Substitutions in a minibinder against a molybdopterin-binding protein

The target is a molybdopterin-binding protein from Bacteroidota, possibly a single domain of it: MNILKGNIEKLTISGSLTLIGINVNNIGMSAIVIDTPKTAPYLKTGNTITVVFKETEVIICKGNTDKISLRNKFEGVIETLESNELLSKLKIKTTVGNISSIITTNAVKQLNLEVGTEVTAMIKTNEIMISE

The starting design is an 83-residue minibinder: DRAMAELRQLLRRLRWVYLSVDVAGLDSAVGIRLDREAKSLIKRLEGAILRAAAEGAPPAEVRRLIREFGPELRRLAEEVRRQ

Computed backbone of the complex, before any changes:
Amino acid sequence: MNILKGNIEKLTISGSLTLIGINVNNIGMSAIVIDTPKTAPYLKTGNTITVVFKETEVIICKGNTDKISLRNKFEGVIETLESNELLSKLKIKTTVGNISSIITTNAVKQLNLEVGTEVTAMIKTNEIMISE
Amino acid sequence: DRAMAELRQLLRRLRWVYLSVDVAGLDSAVGIRLDREAKSLIKRLEGAILRAAAEGAPPAEVRRLIREFGPELRRLAEEVRRQ
Repeated sequence: MNILKGNIEKLTISGSLTLIGINVNNIGMSAIVIDTPKTAPYLKTGNTITVVFKETEVIICKGNTDKISLRNKFEGVIETLESNELLSKLKIKTTVGNISSIITTNAVKQLNLEVGTEVTAMIKTNEIMISE
Repeated sequence: DRAMAELRQLLRRLRWVYLSVDVAGLDSAVGIRLDREAKSLIKRLEGAILRAAAEGAPPAEVRRLIREFGPELRRLAEEVRRQ
């Protein structure tokens, strides 16, 4: 699993949902949770939180990401690449730390990914979990 | 409110089960299946919590949801643990 530490910068509450703006080492992240400050009191601007997301939910892009709707983007370099016939596990060194991704080995081949390739790791807002 | 807190606790437990599925370390077919099953159950439970909160569901309805999702979580958690 991927685990990052950050601070809550902004809360946008709508019904039972909260959109959380998070600062992780000067990189902005967004997460949406099915909680509000009333149901989860740790949801308070300034609080330190743990950001957790699954390796299988991390999308890899090679090249420009300016026209992709994904909000959470981490530029980095592939540090390790381990493959079997079907699945490949990538470890990407980024400014927020190492981010792991699991994608198909066919995708690795199609994108010509190898150790040293510059990539952007991306995660959808609704695939992020928050912990105190 | 106690029932809703319990239902939200089921979601937190289910998310930890999902996080514990080691897709890279398991046989690929088993790992992908368990990952998909856990994610599907998360989405169903999230939808149920959203509707219950929005409609102001009475405690009896929330307890019915707990009885629906509790066994599914237990079955999935047991299978993941055996891997």

The binder meets the target with two helices and the loop between them. The site includes a nonpolar patch (target M1, V52 and M129), a polar cluster (K54, T56, E57 and E127), a region around L17, I34 and D35, and an edge near L87. All structures and binding outcomes here come from structure prediction, and none is measured. Each design modifies the baseline, the best sequence so far, and is compared with it. Substitutions always refer to the binder.

Design 1 combines R8M and A24E. R8, in the first helix, forms a salt bridge with target D35, hydrogen-bonds to the I34 backbone and lies against T39, while loop residue A24 grazes target K89 and I102. Predicted affinity falls sharply. M8 retains only nonpolar contact with target I34, E24 barely reaches K89, and the binder shifts, with its R12 taking over the salt bridge. Losing the arginine's polar bonds is a plausible cause, although E24 may contribute.

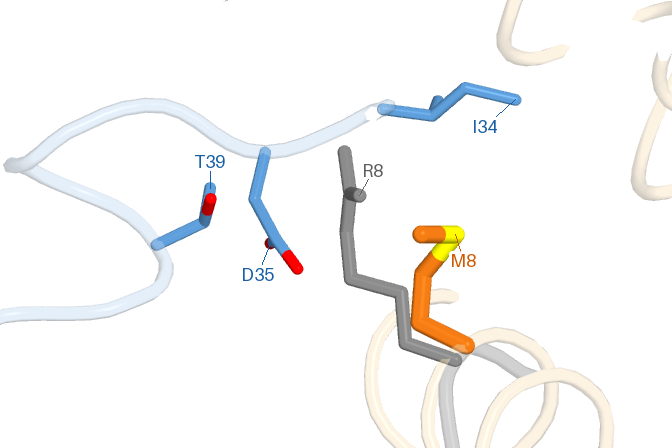
R8M beside target I34, D35 and T39, with the old side chain gray, the new one orange and target residues blue. The close-ups each come from a single predicted structure, whose polar contacts are dashed; a bond that most other predictions lack is treated as absent in the text.

Design 2 carries L19V and S28N. L19, in the first helix, rests on target M1, V52 and M129, and S28, in the second, brushes target N84, L86 and L87. Computed binding is essentially unchanged, so the baseline stays. V19 keeps target M1 and V52 but gives up M129, while N28 hydrogen-bonds to N84 and contacts L86. Both changes may be minor, or they may offset each other.

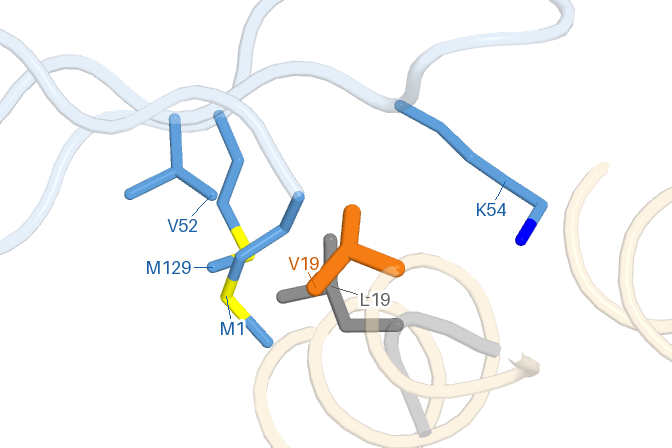
L19V with target M1, V52, K54 and M129.

Design 3 introduces Y18L and E46Q. Y18 lies against target K54 and M129 and hydrogen-bonds to E57 and, through a backbone bond, to K54; E46 touches target I34. The design is predicted to bind more weakly. Q46 preserves its contact, whereas L18 holds only target K54, and nearby bonds to T56 and E127 disappear. The tyrosine may help organize this polar region.

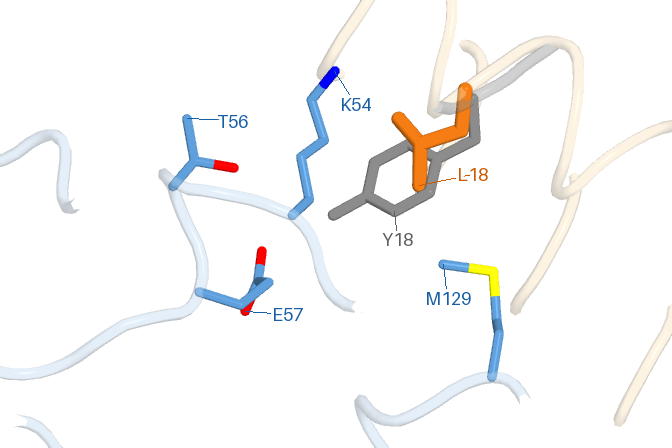
Y18L with target K54, T56, E57 and M129.

Design 4 pairs E46V with L50W in the second helix. Both original residues contact target I34, and L50 also contacts L17. The pair is strongly disfavored by the calculation. No reliable binding arrangement emerges, so contacts cannot explain the result. Tryptophan may be too bulky here, and valine is a poor helix former.

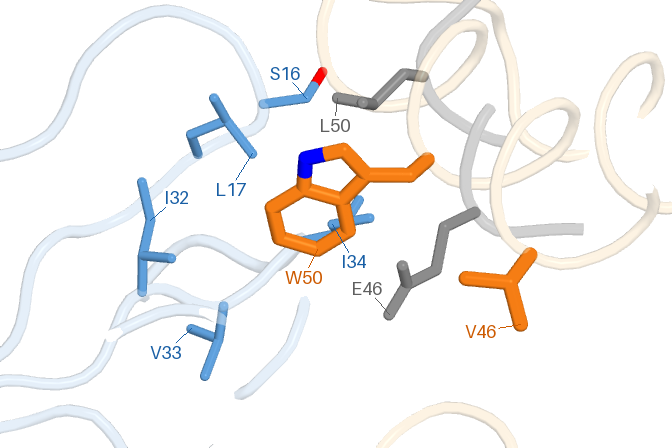
L50W and E46V laid onto the baseline pose, near target S16, L17, I32, V33 and I34.

Design 5 makes K39L and L50A. K39, in the second helix, forms salt bridges with target E57 and E127, and L50 covers target L17 and I34. Computed binding goes down. L39 scarcely touches target E57, and A50 only skims S16 and I34. The loss of charge pairing, of nonpolar packing, or of both could be responsible.

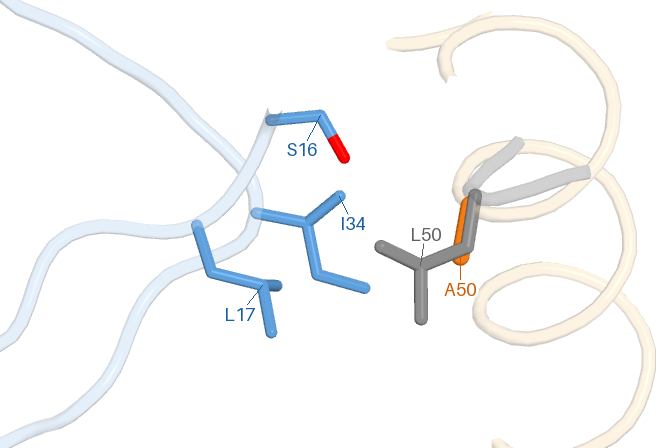
L50A with target S16, L17 and I34.

Design 6 contains I32T and A57T. Binder I32 leans on target L87, while A57 sits in a loop without consistent target contact. Predicted affinity holds level. Neither threonine touches the target consistently, which suggests that the contact made by I32 contributes little in this background.

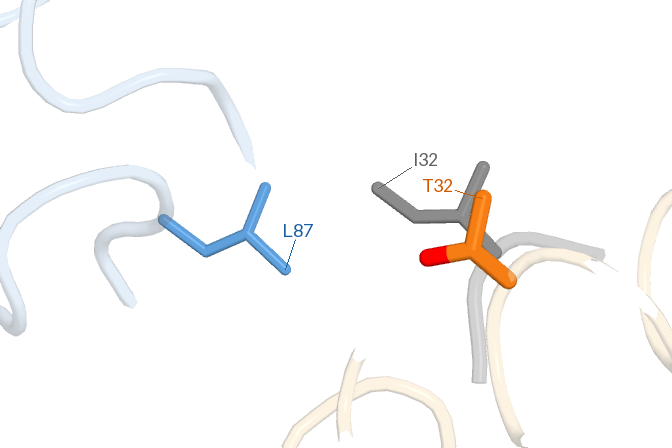
I32T with target L87.

Design 7 combines L50E and A53R. L50 sits on target L17 and I34, and A53, a helical turn further on, just reaches target S16. The substitutions are expected to reduce affinity greatly. E50 trades its nonpolar packing for a hydrogen bond to target S16, and R53 makes only glancing contact with S16, D35 and T39. A charge is probably unwelcome beside these nonpolar side chains, though the effect of R53 cannot be separated out.

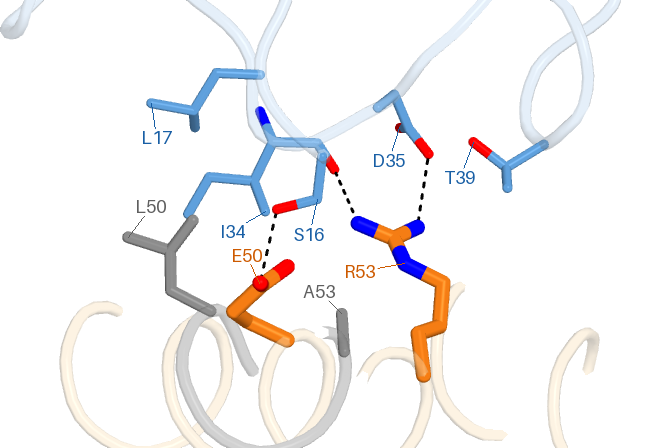
L50E and A53R with target S16, L17, I34, D35 and T39.

Design 8 carries R15L and L50I. R15, in the first helix, lies against target M129, and L50 against target L17 and I34. The calculation shows no clear preference between this design and the baseline. L15 keeps its contact and I50 keeps target I34, although the L17 contact and binder K39's salt bridge to E127 lapse. Position 15 apparently needs no charge, and a similarly sized nonpolar residue seems adequate at 50.

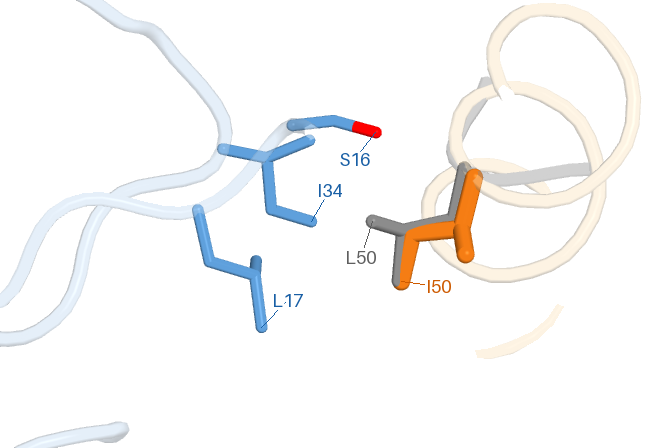
L50I with target S16, L17 and I34.

Design 9 introduces D35E and L50F. Binder D35, in the second helix, forms a salt bridge with target K54 and a hydrogen bond with T56, close to the like-charged E57; L50 contacts target L17 and I34. Computed binding stays about the same. E35 keeps both polar bonds and F50 both nonpolar partners, though binder Y18 loses its backbone bond to K54. Each replacement conserves the original chemistry, which probably explains the tolerance.

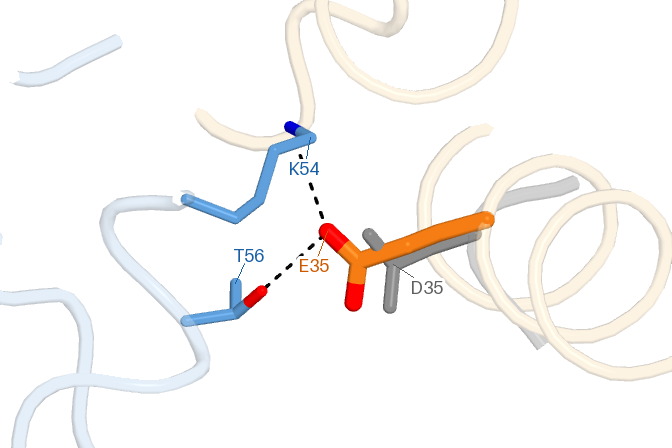
D35E with target K54 and T56.

Design 10 pairs V21L with K39Q. Loop residue V21 makes a backbone hydrogen bond to target K54, and K39 bridges to target E57 and E127. Predicted affinity falls. L21 keeps the backbone bond, but neutral Q39 loses both salt bridges, and binder D35 loses its own with target K54. Together with design 5, this suggests that the target's glutamates prefer a positive partner.

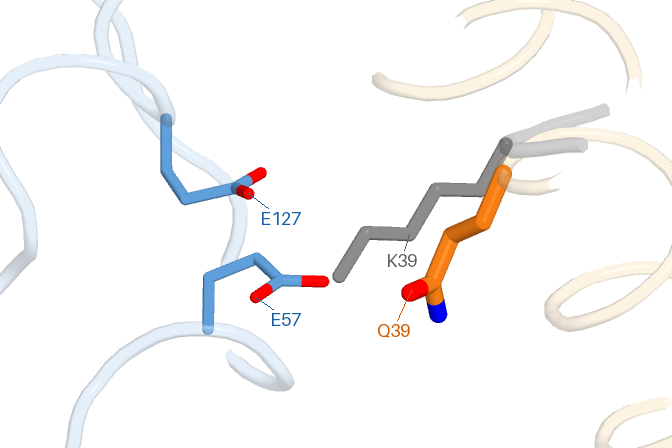
K39Q with target E57 and E127.

Design 11 makes D35E and K39R. Binder D35 engages target K54 and T56, and K39 engages target E57 and E127. There is little change in predicted affinity. E35 retains both partners, while R39 pairs with target E57 alone. Preserving the complementary charges appears to matter more than exact side-chain length.

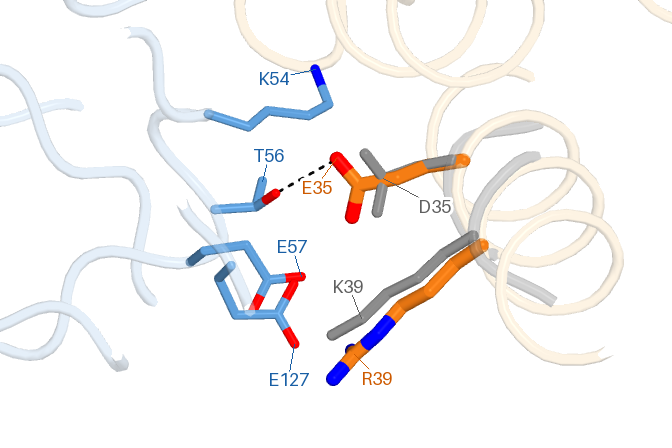
D35E and K39R with target K54, T56, E57 and E127.

Design 12 contains L19R and K39R. L19 occupies the patch formed by target M1, V52 and M129, and K39 pairs with target E57 and E127. This design is disfavored by the calculation. R39 keeps both salt bridges and R19 touches the same patch, but binder W16 leaves target M1. New contacts from binder L26 to target S83, N84 and L87 do not compensate. Since K39R is tolerated in design 11, the likelier cause is the charge that R19 brings to a nonpolar surface.

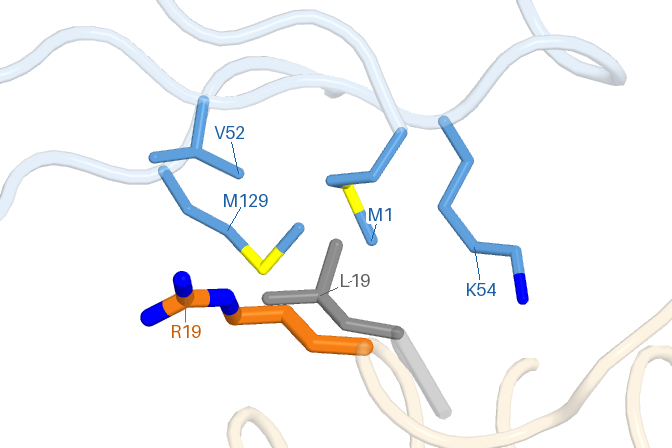
L19R with target M1, V52, K54 and M129.

Design 13 combines R8H and D35K. R8 binds target I34, D35 and T39, while the binder's own D35 binds target K54 and T56. Computed binding goes down steeply. The prediction yields no dependable pose from which to read contacts. On chemical grounds, histidine is shorter than arginine and mostly neutral, and K35 would face the like charge of target K54.

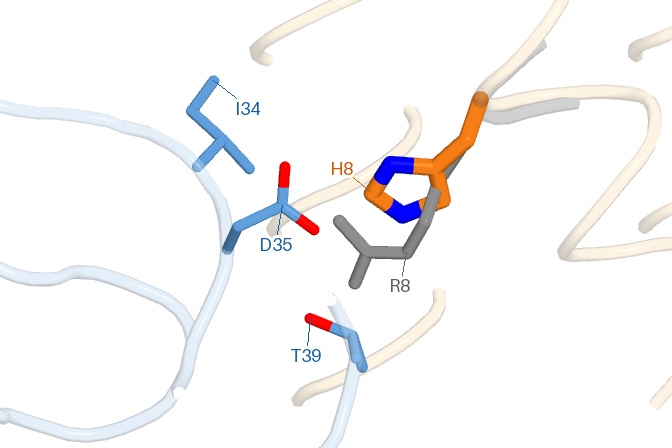
R8H laid onto the baseline pose, near target I34, D35 and T39.

Design 14 carries R15Q and S28P. R15 contacts target M129, and S28 lightly touches target N84, L86 and L87. The design is predicted to bind more tightly, and both substitutions enter the baseline. Q15 still contacts target M129, P28 settles against L86, and binder Y18 loses its hydrogen bond to E57. Contacts alone do not explain the gain, since N28 also reaches L86 in design 2. Proline may stiffen the early part of the second helix, but neither substitution is tested alone.

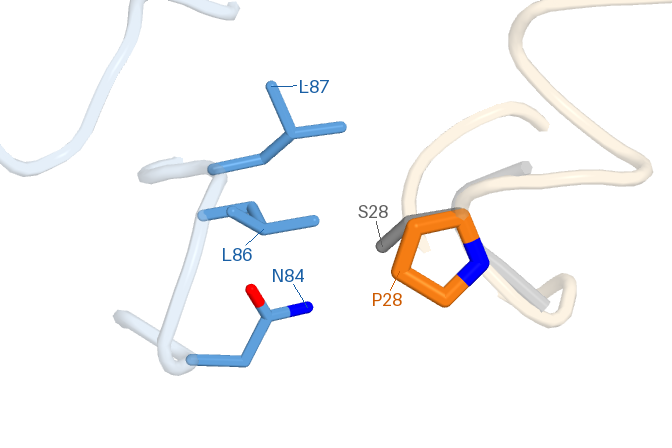
S28P with target N84, L86 and L87.

Design 15 introduces A24L and A53D. In the new baseline, A24 rests on target K89 and I102, and A53 grazes target S16. Predicted affinity remains much the same. L24 contacts target E82, L87 and K89 but leaves I102, while D53 hydrogen-bonds to S16. These added contacts bring no evident net benefit, and neither substitution is kept.

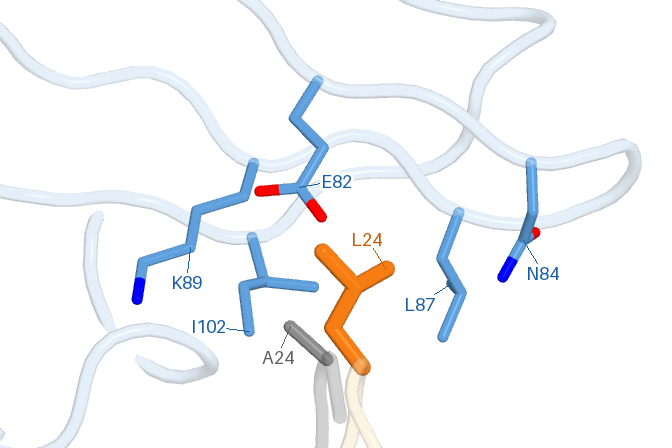
A24L with target E82, N84, L87, K89 and I102.

Design 16 pairs R8H with Y18M. R8 holds target I34, D35 and T39, and Y18 contacts target K54 and M129. The design is predicted to bind far more weakly. M18 preserves the tyrosine's contacts, whereas H8 touches target D35 and T39 without the salt bridge or the hydrogen bond to I34. This points to the loss of R8, as designs 1 and 13 do, although Y18M may share responsibility.

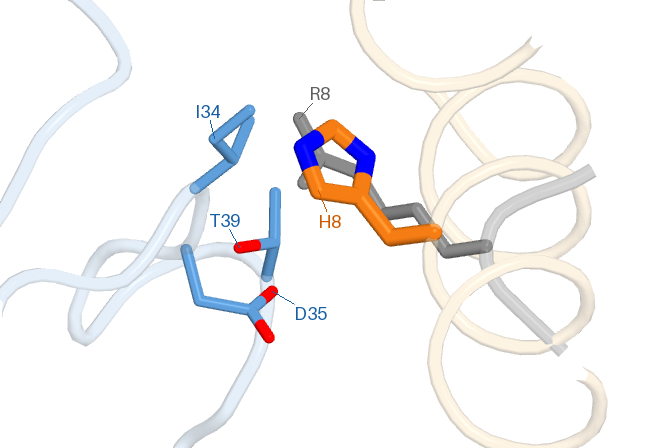
R8H with target I34, D35 and T39.

Design 17 makes A24F and A54F. A24 touches target K89 and I102, while A54, in the second helix, has no consistent target contact. Predicted affinity rises, and both substitutions are carried forward. F24 spreads across target E82, S83, L87, S88, K89 and I102, while F54 stays clear of the target and binder D35 loses its hydrogen bond to T56. The broad ring at 24 probably covers this surface better than alanine, leucine or glutamate, though an indirect effect of F54 remains possible.

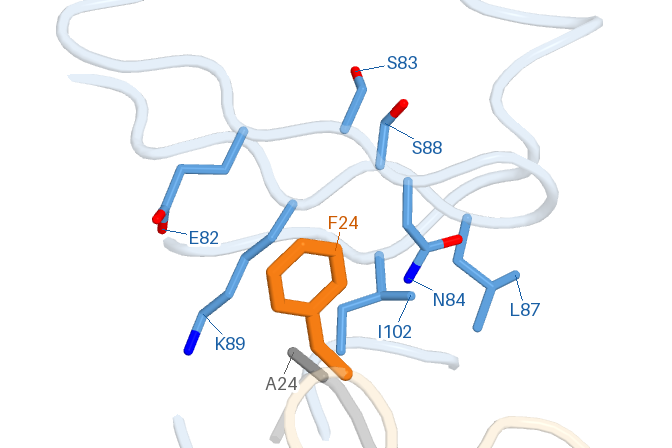
A24F with target E82, S83, N84, L87, S88, K89 and I102.

Design 18 contains Y18H and D35Q. Y18 contacts target K54 and M129, and binder D35 forms a salt bridge with K54. Computed binding goes down. H18 loses target M129, Q35 exchanges the salt bridge for a hydrogen bond to T56, and binder K39 separates from E127. Either the smaller ring or the missing negative charge could account for the decline.

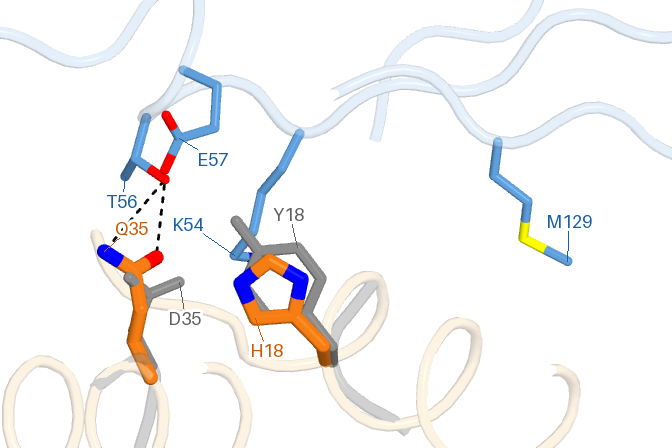
Y18H and D35Q with target K54, T56, E57 and M129.

The best sequence is design 17, which adds R15Q, A24F, S28P and A54F to the start and is predicted to bind much more tightly, with a confidently modelled interface: DRAMAELRQLLRRLQWVYLSVDVFGLDPAVGIRLDREAKSLIKRLEGAILRAAFEGAPPAEVRRLIREFGPELRRLAEEVRRQ

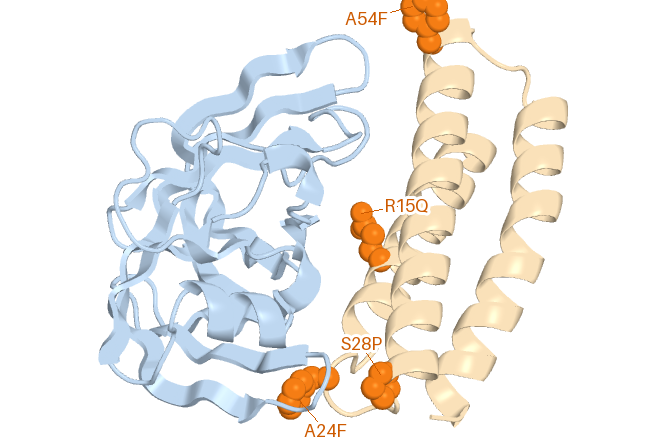
The final complex, with the target pale blue, the binder pale orange and side chains that differ from the start as orange spheres.

Although substitutions were only tested in pairs, the predictions favor a consistent set of features. They favor arginine at binder position 8, bonding to target D35 and the I34 backbone, an acidic residue at 35 opposite target K54, and a basic residue at 39 opposite target E57 and E127. They favor tyrosine at 18 against target K54 and M129, leucine or valine at 19 on the target's M1 and V52 patch, and leucine, isoleucine or phenylalanine at 50 beside target I34. The predicted gains accompany phenylalanine at 24, over target L87, K89 and I102, and proline at 28, by target L86, each with its companion substitution. The calculations argue against replacing R8 or Y18, removing the charge at 35 or 39, placing charge at 19 or 50, and using a residue as small as alanine or as large as tryptophan at 50.